The target was a MoaF-like domain-containing protein from Actinomycetota, possibly a single domain of it, with this sequence: MSETFPAANKKAVIDFGYDGPFGPFAAELSFNEADSTVTFLVTRGSMLDKTETCSYEASMITEGIWLVMWREADGLTVVQIQDFNTGRVTSGVTTPDHQLVQINGAISLL

Its site was a patch of loops and strands, met by a 113-residue nanobody that started as: DVQLVESGGGLVQPGGSLRLSCAASESIARIYAIAWYRQGPGEQRELVAVIFNNGGTNYADSVKGRFTISRDNAKNMVYLLMSNLRPEDTAVYYCNRGFFDPWGQGTQVTVSS

A model of the two together, with the target as the first chain:
Amino acid sequence: MSETFPAANKKAVIDFGYDGPFGPFAAELSFNEADSTVTFLVTRGSMLDKTETCSYEASMITEGIWLVMWREADGLTVVQIQDFNTGRVTSGVTTPDHQLVQINGAISLL
Amino acid sequence: DVQLVESGGGLVQPGGSLRLSCAASESIARIYAIAWYRQGPGEQRELVAVIFNNGGTNYADSVKGRFTISRDNAKNMVYLLMSNLRPEDTAVYYCNRGFFDPWGQGTQVTVSS
Repeated sequence: MSETFPAANKKAVIDFGYDGPFGPFAAELSFNEADSTVTFLVTRGSMLDKTETCSYEASMITEGIWLVMWREADGLTVVQIQDFNTGRVTSGVTTPDHQLVQINGAISLL
Repeated sequence: DVQLVESGGGLVQPGGSLRLSCAASESIARIYAIAWYRQGPGEQRELVAVIFNNGGTNYADSVKGRFTISRDNAKNMVYLLMSNLRPEDTAVYYCNRGFFDPWGQGTQVTVSS
């Protein structure tokens, strides 16, 4: 039996702290497996309360470690390694003007 | 590639004000974020303020309430209005799109009586 995406049909909290390249940032991600959508809600930072529903893809790298990707309407592409074994997330983000940003943080399921 | 050039630094007394300018070589409406950083003598470079393409902003705690970042899309400029300046604000100030961009020459701000 293959592993199910641990955040499928759940809410994940991602917390990137206060000291990233653009300051404080945290968010909640709500995954809907039936629609293959993720809805983010920013809970800390300059974009507090910003929310959007995006199409996502999730692929298992190995047990408990998943590659999760989506695009946002403002032109960002987000690629995350969600490590549910250690509670860590690494997020790679490309911007519409071709910047590449990597941020590291914590992930937990609600 | 986008080129960003800092200007507007100078010598100012404590409590004074300065406005720094960041001139972009192409439309800033297409740039996701532009930030100001500063580096004091013997210190690591630190984030001061950021403005995003949607108008959102963040500020370092040490400058909140005193500094304002803004953008003028028509002029392709980002500004840092610095008010109530303190000696600890003395630094070279840089504008940059992110940590993969090369740093410019910066603009020196000196707060001294």

On the target, P21, F22, M47, L76 and P96 offered nonpolar surface, while S46, T95, D97 and Q99 offered polar groups. All structures and binding outcomes described here were computed predictions, and none was measured in an assay. Each round applied changes to the running best, initially the starting design. Changed residues always belong to the binder, and target residues are marked as such.

Round 1 combined R30D, Y32N and I34A in CDR1. Y32 had rested against target L76, T95 and P96 and made a backbone hydrogen bond to target D97. R30 had grazed that aspartate, and I34 had no steady contact. This binder was predicted to bind far more weakly than the running best. It could not be placed reliably on the target. Loss of the aromatic ring was a plausible cause, though the changes were not separated.

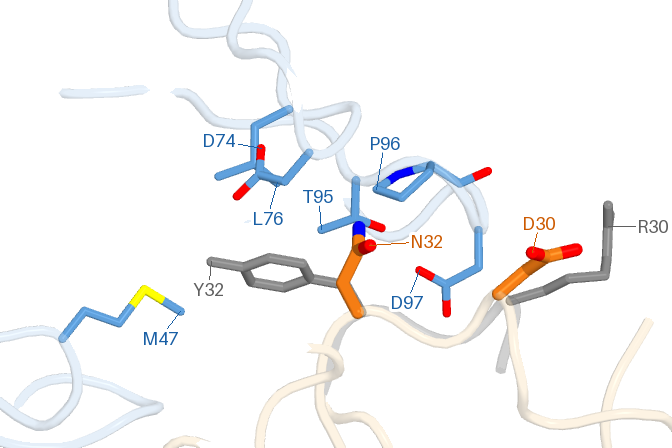
Y32N and R30D on the earlier pose near target L76, T95, P96 and D97, with old side chains gray, new ones orange and target residues blue. Here and below, any dashes link polar atoms that lie close in one sampled model; a bond that most other predictions lack is treated as absent in the text.

Round 2 made Y32N alone, replacing the ring that lay on target L76, T95 and P96. With this change, the binder was modelled as binding far more loosely, and its position was uncertain. A short polar amide probably could not cover that largely nonpolar patch, which would be enough to explain round 1.

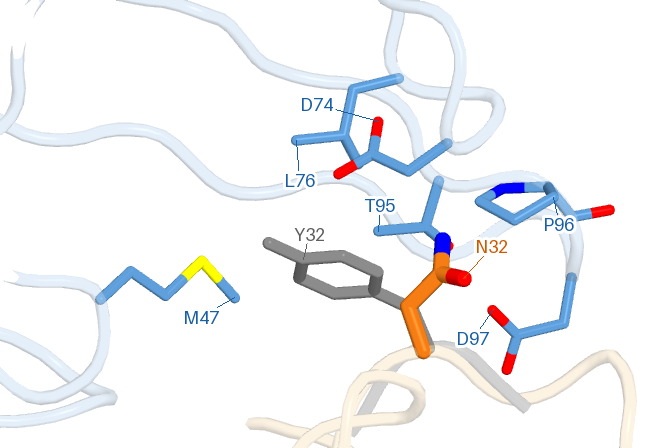
Y32N on the earlier pose, beside target L76, T95 and P96.

Round 3 tried F52I in CDR2, where the phenylalanine had touched target F22, S46 and M47. The binder bearing it was expected to engage the target less tightly than the running best. No dependable pose emerged. Isoleucine is also hydrophobic, so the ring's reach and flat shape probably mattered.

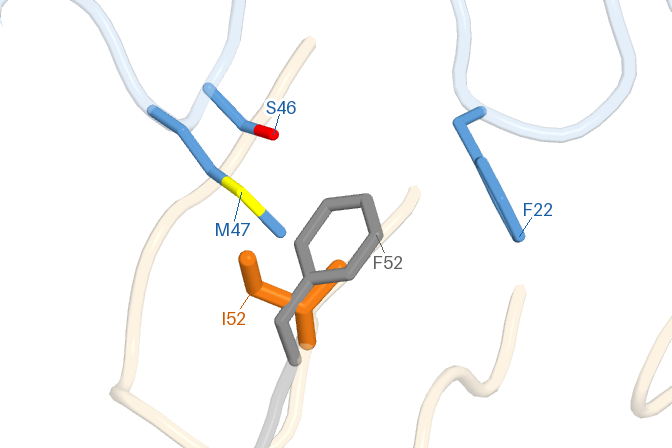
F52I beside target F22, S46 and M47.

Round 4 brought together A33S in CDR1 with N54D and N58S in CDR2. A33 had touched target F22, N54 had brushed target M47, and N58 had hydrogen-bonded to the backbone of target F22 while leaning on target S46. Introducing these changes sharply lowered predicted affinity and left the pose unresolved. Disturbing both neighbours of target F22 may have been responsible, but no single change could be blamed.

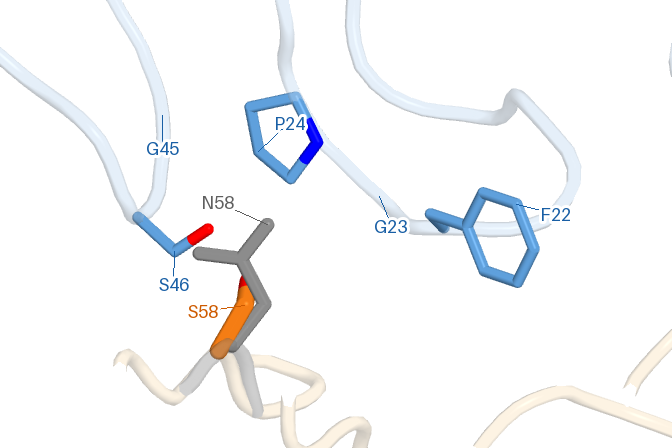
N58S on the earlier pose, near target F22, P24 and S46.

Round 5 evaluated R97S in CDR3. The arginine had formed a salt bridge with target D97 and hydrogen bonds to that residue's backbone and to target Q99. This binder was predicted to bind more weakly than the running best, and had no reliable placement. Serine presumably lacked the charge and length to hold the aspartate.

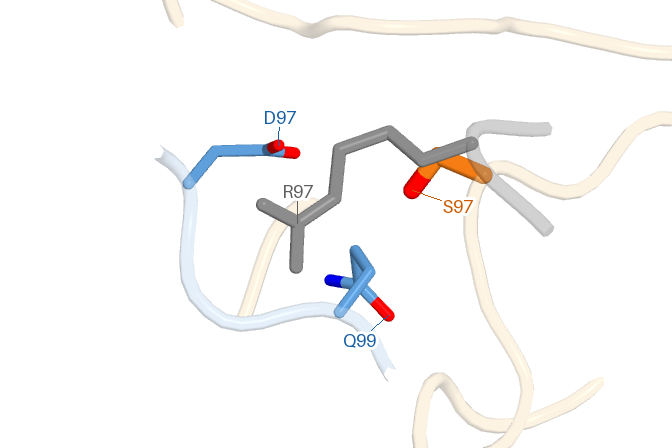
R97S beside target D97 and Q99.

Round 6 combined R30S, I31L and F99W. R30 had skimmed target D97, I31 had rested on it, and F99 in CDR3 had lain against target P21. Once these changes were made, the binder was computed to bind more loosely. Its contacts could not be established. The larger indole may have fitted poorly by the proline, though the CDR1 changes could also have contributed.

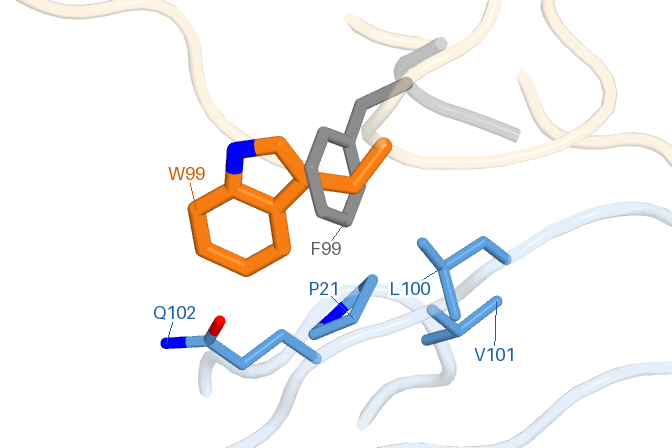
F99W near target P21, L100 and V101.

Round 7 made N54Y, F99Y and D101T. F99 had contacted target P21, while N54 and D101 had only grazed target M47 and Q99, respectively. The binder bearing them was predicted to engage less tightly than the running best. Without a trustworthy pose the cause stayed open, although a hydroxyl added at a nonpolar contact was one candidate.

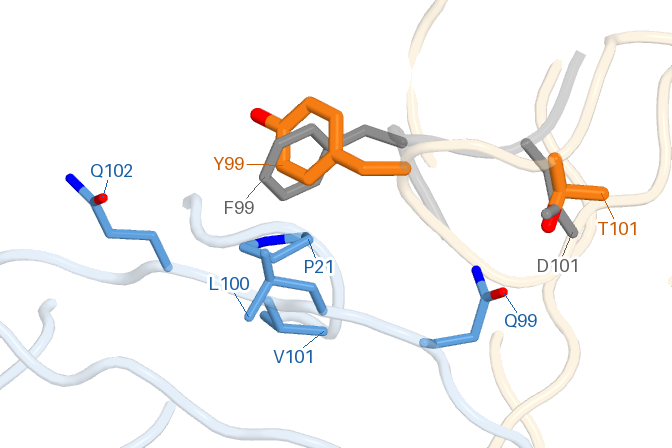
F99Y and D101T on the earlier pose, near target P21, Q99 and V101.

Round 8 joined Y32Q, N54F and G56Y. Y32 had covered target L76, T95 and P96, N54 had just reached target M47, and G56 had no lasting contact. Introducing them greatly lowered modelled affinity, and no clear pose remained. As in round 2, an amide replaced the ring at position 32, making that the likeliest cause.

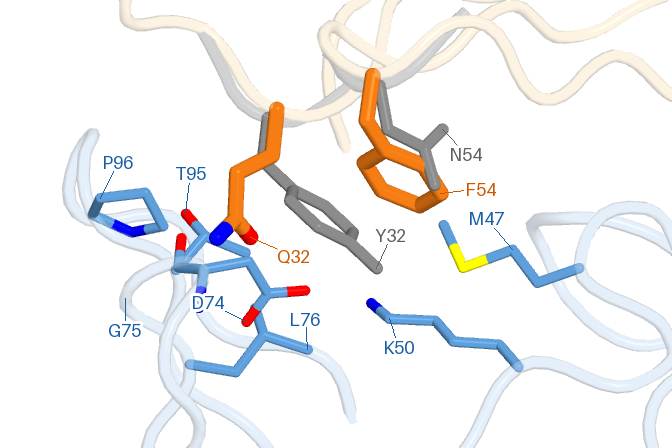
Y32Q and N54F on the earlier pose, near target M47, K50, L76 and P96.

Round 9 evaluated Y32M alone, at the same contact with target L76, T95 and P96. This binder was expected to bind far more weakly than the running best, and could not be positioned with confidence. A flexible hydrophobic chain was apparently no substitute for tyrosine's rigid ring and hydroxyl.

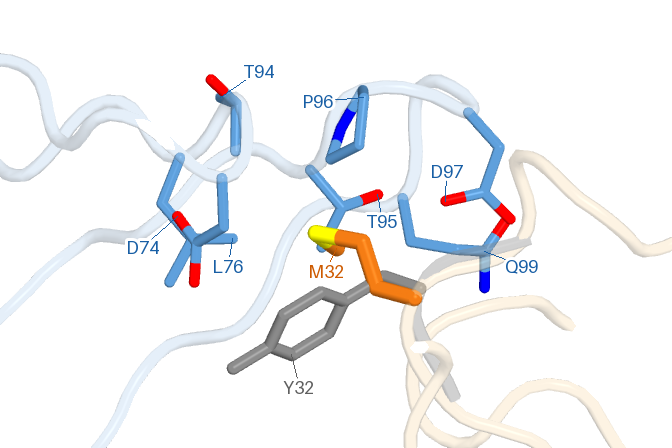
Y32M on the earlier pose, near target D74, L76, T95 and P96.

Round 10 combined R30N, N58Y and R97T. R30 had brushed target D97, N58 had engaged target F22 and S46, and R97 had held target D97 and Q99. With these changes, the binder was predicted to bind far more loosely, in no settled pose. Threonine could not keep the salt bridge, and the drop, larger than with R97S, suggested a further cost, perhaps at position 58.

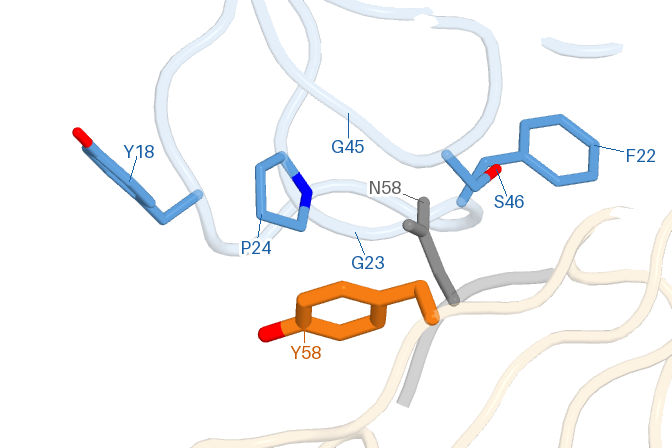
N58Y near target F22, P24 and S46.

Round 11 tried G56E at a CDR2 glycine without a steady target partner. The binder bearing it was computed to engage about as tightly as the running best. The glutamate reached target M47, but a charged side chain against methionine probably offered little. It was not carried forward.

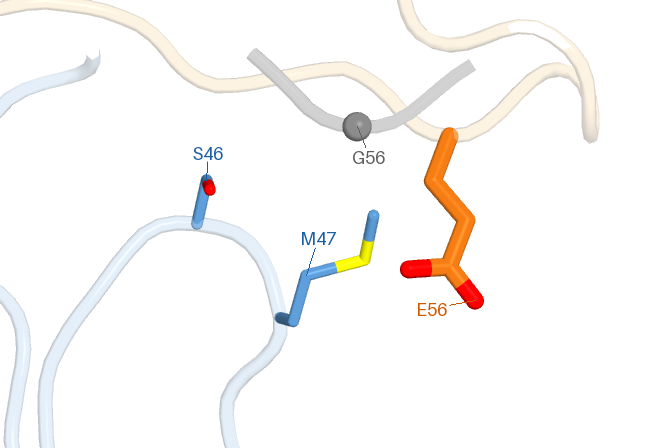
G56E beside target S46 and M47.

Round 12 made N54R, where the asparagine had lightly touched target M47. Introducing it lowered predicted affinity, so the starting design remained the running best. The variant's pose was uncertain, and so faint an original contact did not explain the loss. Arginine's charge or length may have been unwelcome here.

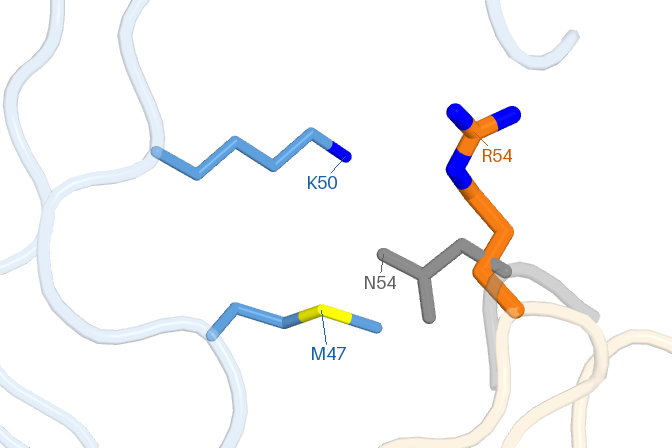
N54R near target M47 and K50.

Round 13 evaluated F100S in CDR3, where the phenylalanine had lain against target L100. This binder was predicted to bind more strongly than the running best, and replaced it. The serine only grazed target Q99. Elsewhere, binder N58 gained contact with target P24, and framework L47 lost its contact with target F22. Removing the bulky ring may have let the nanobody settle more comfortably.

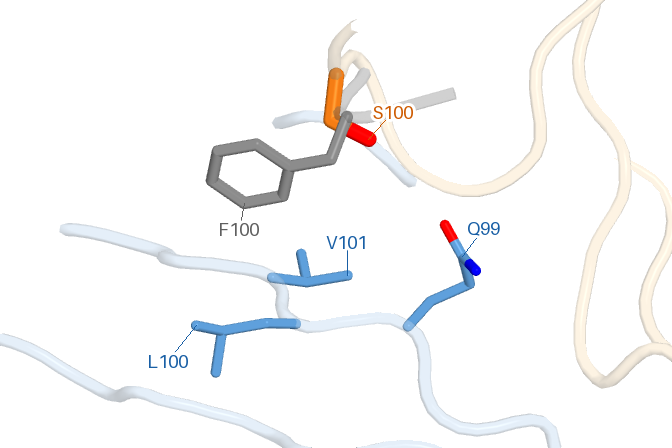
F100S near target Q99, L100 and V101.

Round 14 added T57I in CDR2, where the threonine had skimmed target S46. With this change, the binder was modelled as binding more tightly, and it became the running best. Isoleucine touched target S46 just as lightly, but binder S100 gained a hydrogen bond to target Q99. The local contacts did not explain the gain, which may have come through the loop's shape.

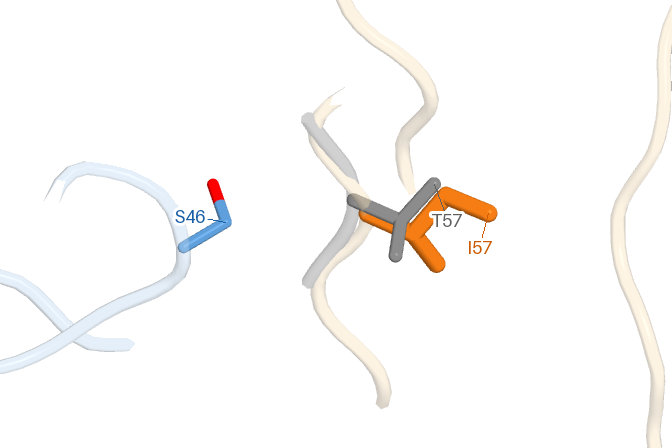
T57I beside target S46.

Round 15 combined I31L, Y32F and N54Y. In the running best, I31 had rested on target D97, N54 on target M47, and Y32 on target F22, L76, T95 and P96. The binder bearing these changes was predicted to engage far less tightly. Yet F32 kept the tyrosine's packing and its backbone bond to target D97. L31 eased away from that aspartate, and Y54 stayed on target M47 while hydrogen-bonding to target S46. These contacts hardly explained so large a loss. The missing hydroxyl at position 32 was a suspect, but was not tested alone.

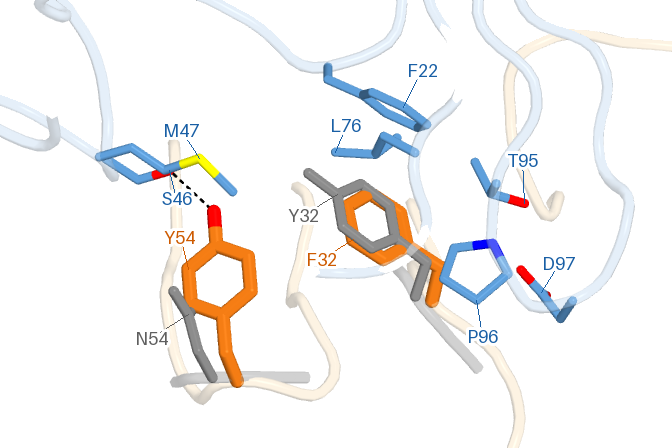
Y32F and N54Y among target F22, S46, M47, L76 and P96.

Round 16 made Y32L, I57V and F99D. Y32 had spanned the patch around target L76, I57 had brushed target S46, and F99 had touched target P21. Introducing them steeply lowered expected affinity and gave no dependable pose. Removing aromatic rings from both CDR1 and CDR3, one in exchange for a charge, probably cost nonpolar packing.

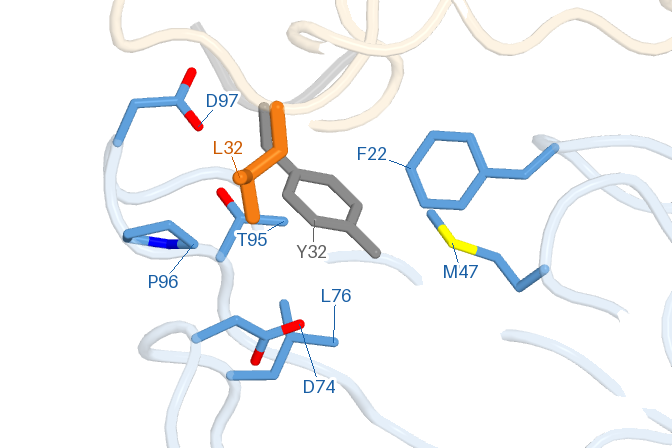
Y32L on the earlier pose, near target F22, L76, T95 and P96.

Round 17 evaluated Y32L and I57V again, this time with N58D. N58 had hydrogen-bonded to the backbone at target F22 and S46 and touched target P24. This binder was predicted to bind far more weakly than the running best, and its placement was unclear. Aspartate cannot donate hydrogen bonds as asparagine does, but the shared Y32L could have accounted for both this round and the previous one.

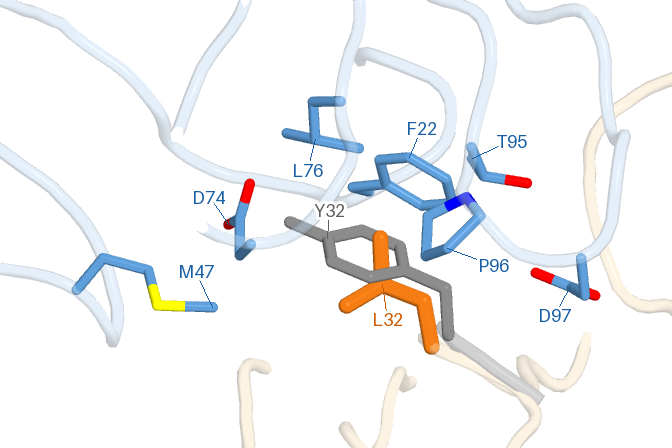
Y32L on the earlier pose, with target M47, D74, L76 and D97.

Round 18 combined I31L, N54Y and G98Y. I31 had leaned on target D97 and N54 on target M47, while G98 in CDR3 had faintly touched target P21, F22 and V101. With these changes, the binder was computed to bind more tightly, and all were carried forward.

The pose shifted. Y98 hydrogen-bonded to target S46 and the backbone of target F22, Y54 lay against target K50 and D74, and L31 stayed on target D97. Binder Y32 gained hydrogen bonds to target K50 and D74 and packed against the latter. In exchange, binder Y32 and A33 left target F22, and framework Y37 lost its bond to the backbone of target P21. Tyrosine's reach at position 98 may have reseated the binder and given the Y32 hydroxyl polar partners. I31L and N54Y had also appeared in losing combinations, so their own value remained uncertain, and no change earned sole credit.

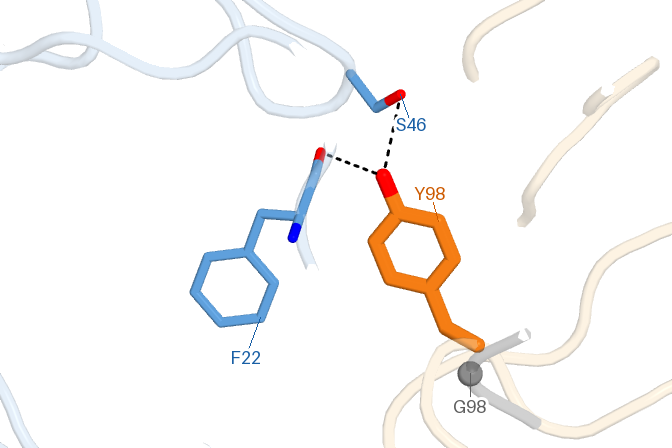
G98Y beside target F22 and S46, with the old binder laid onto the new pose.

Round 19 tried R30S alone, where the arginine had grazed target P96 and D97. The binder bearing it was predicted to engage about as tightly as the running best. Serine made the same glancing contacts, suggesting that this edge position needed neither length nor charge. The change was not kept.

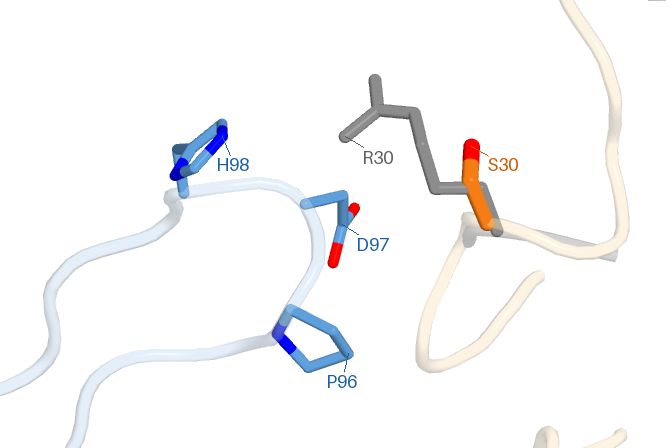
R30S near target P96, D97 and H98.

The overall best was the round 18 design, carrying I31L, N54Y, T57I, G98Y and F100S. It was predicted to bind far more strongly than the start, with moderate confidence in the modelled interface. Its sequence was: DVQLVESGGGLVQPGGSLRLSCAASESIARLYAIAWYRQGPGEQRELVAVIFNYGGINYADSVKGRFTISRDNAKNMVYLLMSNLRPEDTAVYYCNRYFSDPWGQGTQVTVSS

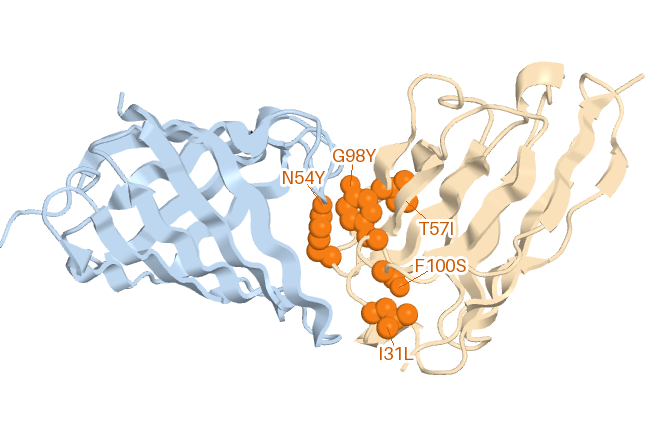
The whole final complex, with the target pale blue, the binder pale orange and side chains that differ from the start as orange spheres.

The predictions favored, above all, tyrosine at binder position 32, with its ring on target L76, T95 and P96 and its hydroxyl available to target K50 and D74. They also favored arginine at 97 against target D97, and phenylalanine at 52 against target S46 and M47. Asparagine at 58, beside target S46, and phenylalanine at 99, which ended among target F22, T95, Q99 and V101, looked worth keeping, though both were changed only in combinations. Serine was preferred to phenylalanine at 100, and isoleucine to threonine at 57. Tyrosines at 54 and 98 were favored as a set with leucine at 31, while positions 30 and 56 each tolerated a change without benefit. The predictions argued against replacing Y32, even with another hydrophobic residue, and against shortening R97, removing the ring at 52 or putting arginine at 54.